# Mutating a minibinder against a Prevotellaceae carbohydrate-binding protein

The target is a carbohydrate-binding domain-containing protein from Prevotellaceae, possibly represented here by a single domain. Its site consists largely of loops, with contributions from strands and helices.

Target sequence: MKELQVPEIACFKTEAEAIPALFKSEHVPYQLIATANWHATYPYQPEVRFAIAHNNHAIFLHFCVQEDHVRAVVDANGGHVWEDSCCEFFVSPDEKAGYYNLETNCIGRALLCHGTGREGRKPAPNNVMQAIQRWTSLGTAPFSAREGSTAWQLALVIPTTSFFDDNITELSGRTMRANFYKCGDKTLQPHFLSWSPIHSEKPDFHRPEDFGIINFL

Starting minibinder, 63 residues: MRRRRDYSEDYLYEALLFLMLIMKFTDEEYFRDLFFRDYGEDIEKEFKKAYKRALKEYKRRLE

Predicted complex (target, then binder):
Amino acid sequence: MKELQVPEIACFKTEAEAIPALFKSEHVPYQLIATANWHATYPYQPEVRFAIAHNNHAIFLHFCVQEDHVRAVVDANGGHVWEDSCCEFFVSPDEKAGYYNLETNCIGRALLCHGTGREGRKPAPNNVMQAIQRWTSLGTAPFSAREGSTAWQLALVIPTTSFFDDNITELSGRTMRANFYKCGDKTLQPHFLSWSPIHSEKPDFHRPEDFGIINFL
Amino acid sequence: MRRRRDYSEDYLYEALLFLMLIMKFTDEEYFRDLFFRDYGEDIEKEFKKAYKRALKEYKRRLE
């Protein structure tokens, strides 16, 4: 499993669009989402990297993607965003209490749920979802699947209130279990990539036992 | 190892304003419960001052 140190940055800007420049100026290190656990069935591997930091009250997250087919037909929060070109952040603040899955397509539509496994997950309240700031370099207008080498970026500001079944006000000094994914179940080249390796026979991102470790500095 | 955070009025002001702007939500009891759950009443005086400052600035930015 992988382990990552999440630096604290004293930045209280709320706009997700500010994150790419912030991470460049603060020299936040980038990580690869490059483990193709099911490459025999799903051999396509887009180039994906991410960086993560925090200001003690929110997680800042930046994904950079290079892929040959993009899709963004899901136009509503809570929809099946994983069917589009999609980046995902799964995180467990307390292993005994389940995990959260934040999944965001390439035009910024997202879902956030909490539960112990794939079934019976509790969706975030609307005010929690609305507080998660999102920016994408592709804009917000939906589009059908298209061919062509495309580089795109997704940035997120994820306040601690996003952990809606927990009572977290400060991130510094916490350790959480987490993984980062890239998928696109209905893109022209379906794929499933993870940061930390997953040990299952078939594609399954709902594997908290396989999560890596993130340490909030 | 992280040093214990200083909960000055200025720190709380920045954190409260940040959260108010992101959530578009200003309910004082909500933010009081959120911050006091971890820290108890030790920050009451600083919280009251910071909340008033943050709310004033939040409203100004909406104008």

All structures and outcomes below come from prediction, and none is a laboratory measurement. Each design mutates the running best, initially the starting binder, and is compared with it.

## E14Y/I22Q

In the binder's first helix, E14 lies against target F12, and I22 against target T14, Q133, V157 and P159. The pair is predicted to be severely damaging. No reliable pose emerges, possibly because glutamine is too polar for the valine and proline, although the tyrosine may share responsibility.

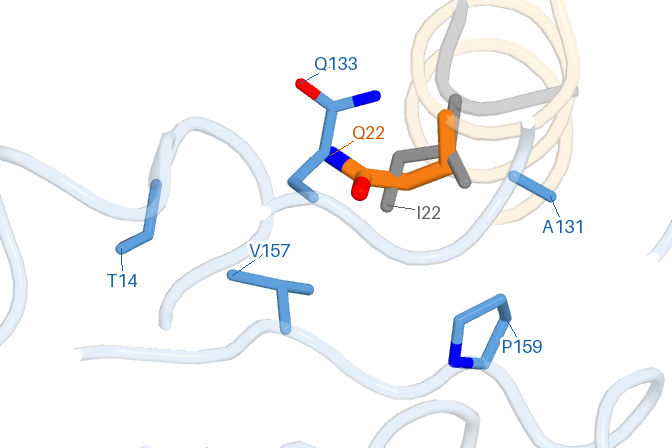
I22Q near target T14, Q133, V157 and P159, with the old side chain gray, the new one orange and target residues blue. Throughout, dashed lines are the polar contacts of just the one model drawn; the text goes by what most predictions agree on, which may be fewer bonds.

## R37E

Binder loop residue R37 rests against target N167. Glutamate scores below the running best, and the binder's placement becomes uncertain. Repulsion from the target's nearby D166 and E170 is a plausible cause.

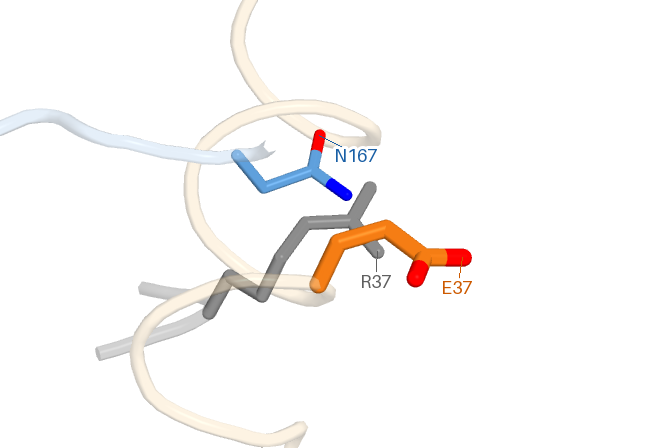
R37E beside target N167.

## L34D

L34, in the binder's second helix, touches target T169. With aspartate, the modelled interaction gets much weaker. No pose is dependable, perhaps because this short, charged side chain cannot cover the threonine.

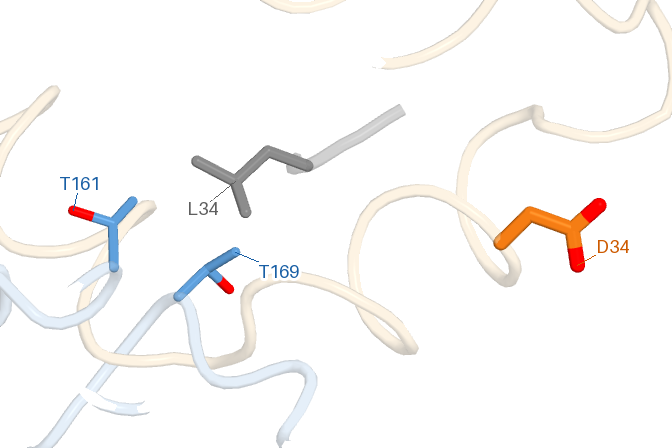
L34D laid onto the earlier pose, with target T161 and T169.

## M23S

The binder's first helix meets target A131 and T161 through M23. Serine is predicted to be advantageous and enters the running best. It only grazes A131, so added contact does not explain the gain; methionine may have crowded this edge.

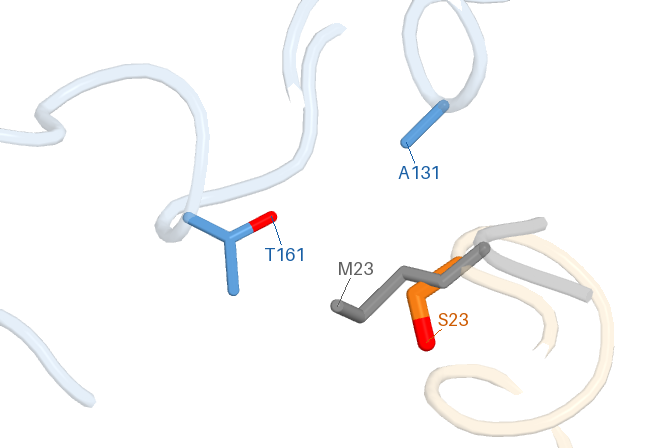
M23S near target A131 and T161.

## A15I/F35H

Binder A15 and F35, one on each helix, both contact target H57. This design scores far below the running best and lacks a credible pose. Isoleucine may be too bulky, or histidine too polar, but their effects cannot be separated.

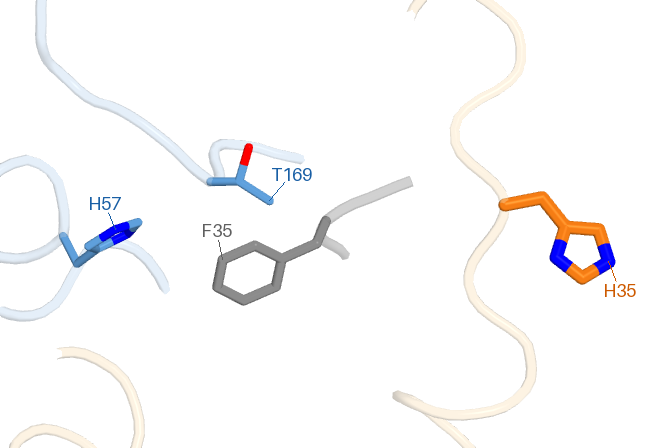
F35H laid onto the earlier pose, with target H57 and T169.

## F18L

F18, on the binder's first helix, nestles among target F12, K13, T14, H57 and A58. Leucine is predicted to be strongly deleterious, leaving the complex poorly defined. Hydrophobicity alone seems insufficient, and the broad, flat ring is probably needed to fill this space.

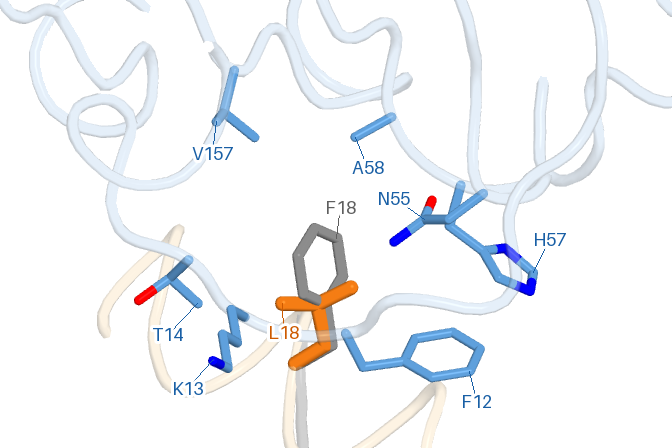
F18L laid onto the earlier pose, among target F12, K13, T14, H57 and A58.

## F35Y

Binder F35 leans on target H57. Tyrosine is predicted to be neutral and is not retained. It keeps H57 and adds target T169, while binder L34 loses T169 and binder L21 gains target T14. These exchanges may simply balance.

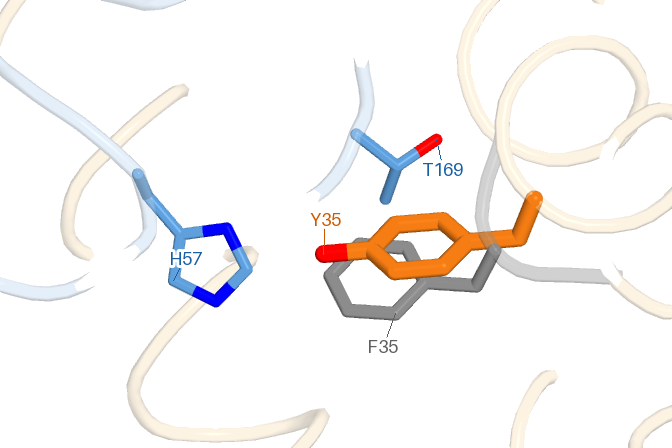
F35Y with target H57 and T169.

## R2F/A15E

Binder loop residue R2 forms a salt bridge with target E170 and touches G173 and the like-charged R174; binder A15 adjoins target H57. The modelled interaction gets far weaker, with no trustworthy pose. Losing the salt bridge or forcing a larger, charged group against H57 could each contribute.

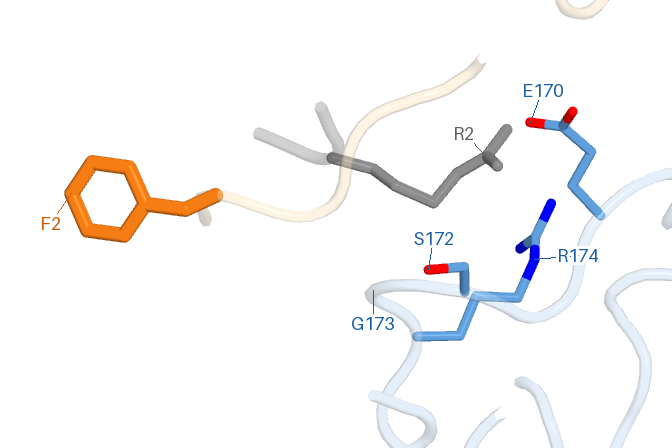
R2F laid onto the earlier pose, near target E170, S172, G173 and R174.

## E14R

Binder E14 sits against target F12. Arginine is predicted to be tolerated, without benefit, so glutamate stays. The F12 contact persists, suggesting that it relies on the side chain's carbon stem more than its charge.

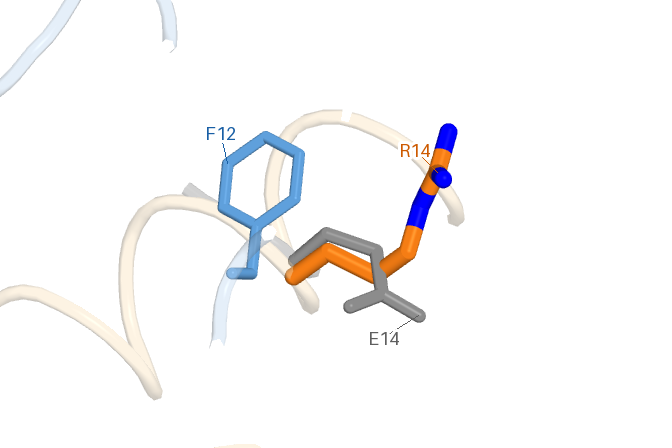
E14R against target F12.

## L34G

Binder L34 covers target T169. Glycine scores far below the running best, and the model cannot place the binder with confidence. Removing the side chain presumably sacrifices that contact and may also loosen the helix.

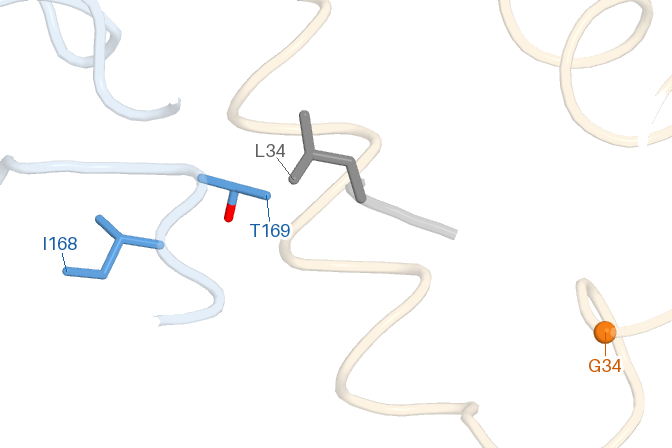
L34G laid onto the earlier pose, with target I168 and T169.

## A15Y/D38K

Binder A15 touches target H57, while D38, in a binder loop, hydrogen-bonds to target T169. Together the mutations are predicted to be highly damaging, and no convincing pose remains. Crowding at H57 and loss of a hydrogen-bond acceptor are both possible explanations.

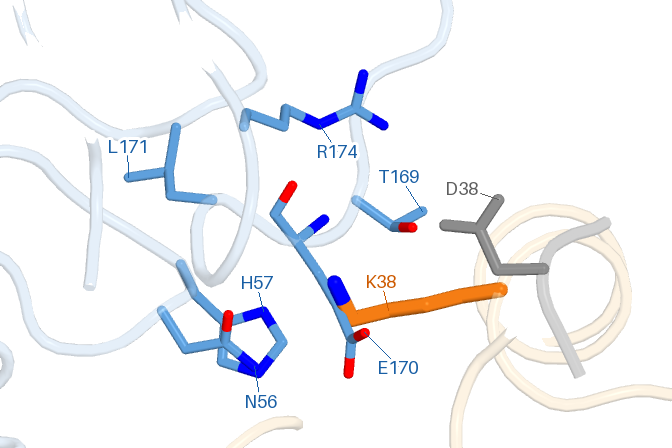
D38K laid onto the earlier pose, near target H57, T169 and E170.

## I22L

Binder I22 fits against target T14, Q133, V157 and P159. With leucine the modelled interaction gets stronger, and this design becomes the running best. Leucine keeps the same partners, so its shape or greater helix propensity may be responsible. Elsewhere, binder L21 gains target T14, and binder R2 eases away from target G173 and the like-charged R174.

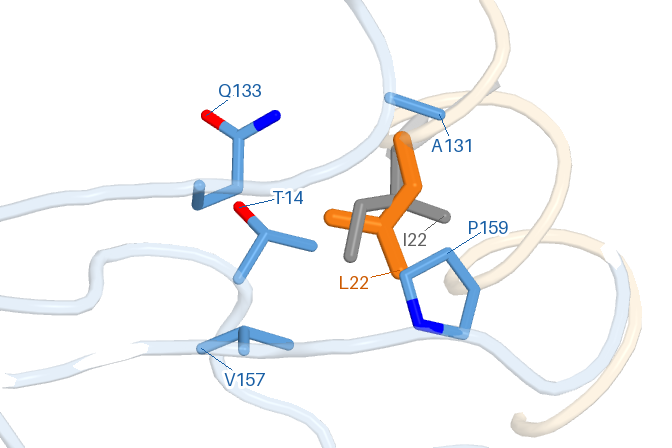
I22L with target T14, Q133, V157 and P159.

## Y11D/F18E

On the binder's first helix, Y11 touches target F12 and H57 and hydrogen-bonds to N56 and H57. Binder F18 contacts target F12, K13, T14, N55, H57 and A58. The design falls far below the running best in score and has no well-defined pose. Burying acids in place of aromatic rings is probably costly, though neither mutation is isolated here.

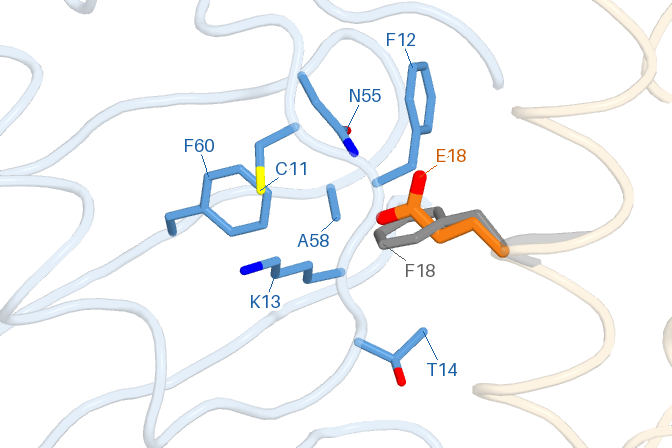
F18E laid onto the earlier pose, near target F12, K13, T14, N55, A58 and F60.

## R2Q

Binder R2 now only brushes target S172 and G173. Glutamine is predicted to be neutral, and the running best is unchanged. It makes no lasting contact with the target, suggesting that this position contributes little at this stage.

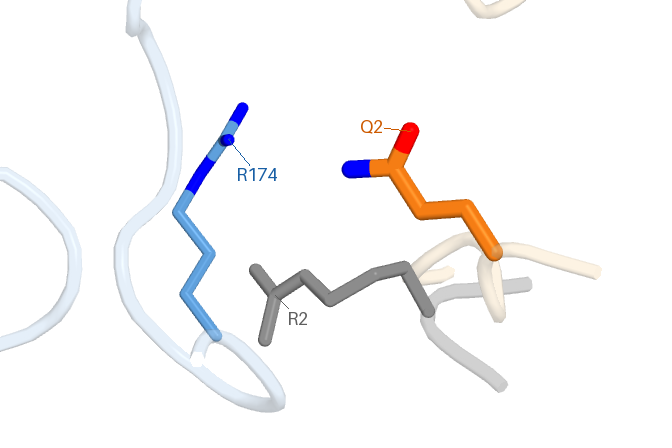
R2Q near target R174, with the old binder laid onto the new pose.

## F18T

Binder F18 occupies the space bounded by target F12, K13, T14, N55, H57 and A58. Threonine makes the modelled interaction much weaker and the pose unreliable. Like leucine and glutamate, it probably cannot replace the ring's broad surface.

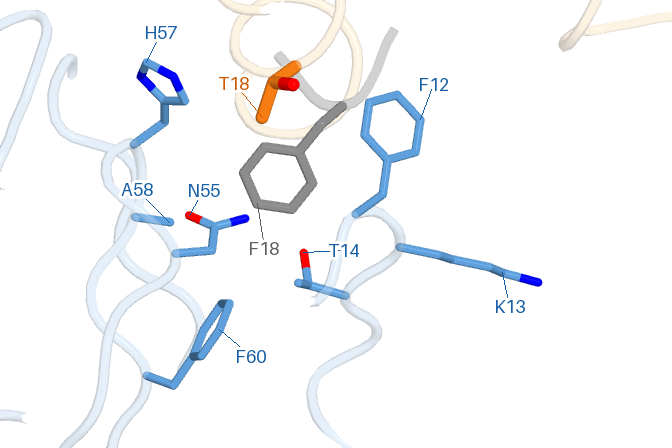
F18T among target F12, K13, T14, N55, H57, A58 and F60.

## R2Q/L34Y

Binder R2 skims target S172 and G173, while binder L34 touches target T169 and hydrogen-bonds to it through the backbone. The pair is predicted to be beneficial, and both mutations are carried forward.

Y34 contacts target H57 and T169 and hydrogen-bonds to H57, T160 and the T169 backbone, while binder A15 loses H57. Since Q2 still has no stable partner and was neutral alone, the gain probably comes from tyrosine, which has the reach that aspartate and glycine lack.

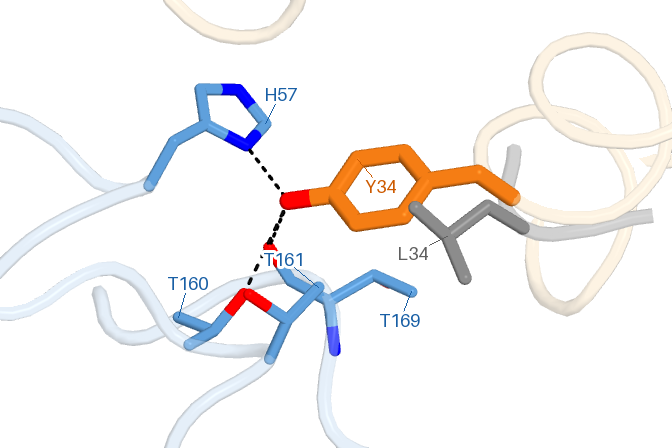
L34Y with target H57, T160, T161 and T169.

## L21E/Y34R

L21, in the binder's first helix, touches target T14, and binder Y34 bridges target H57, T160 and T169. This design scores above the running best and replaces it.

E21 keeps the T14 contact and adds a hydrogen bond to it, while R34 hydrogen-bonds to the target backbone at T160 and I168. Binder F35 shifts from target H57 to T161, and binder F36 takes up H57. Glutamate suits a threonine hydroxyl and arginine suits backbone carbonyls, so either or both may account for the gain.

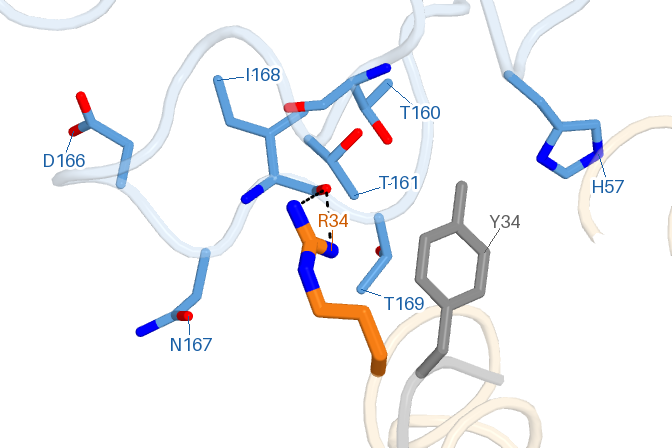
Y34R near target H57, T160, T161, I168 and T169.

## The resulting binder

The best design overall carries R2Q/L21E/I22L/M23S/L34R. It scores far above the starting binder, and its interface is predicted with confidence.

Final sequence: MQRRRDYSEDYLYEALLFLMELSKFTDEEYFRDRFFRDYGEDIEKEFKKAYKRALKEYKRRLE

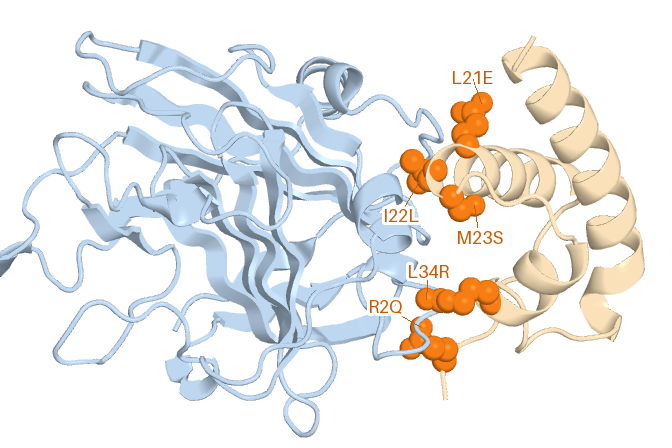
The whole final complex, with the target pale blue, the binder pale orange and side chains that differ from the start as orange spheres.

## What the predictions favor

The predictions favor a hydrophobic center on the binder's first helix: phenylalanine at 18, against target F12, A58, F60 and V157, and leucine at 22, against V157 and P159. At position 23, small serine is preferred to methionine.

Polar contacts surround this center. Binder position 34 favors a long side chain able to hydrogen-bond near target T160, either tyrosine or arginine, the latter tested only alongside E21, which bonds to target T14. Binder R37 engages target N167. Binder Y11 bonds to target H57, and Y7 and Y39 to E170, although none of these tyrosines was tested alone. Positions 2, 14 and 35 tolerate glutamine, arginine and tyrosine, respectively.

The changes to avoid are nonaromatic residues at 18, aspartate or glycine at 34, and glutamate at 37. Larger residues at 15, glutamine at 22, aspartate at 11 and lysine at 38 also warrant caution, though they appear only in double mutants.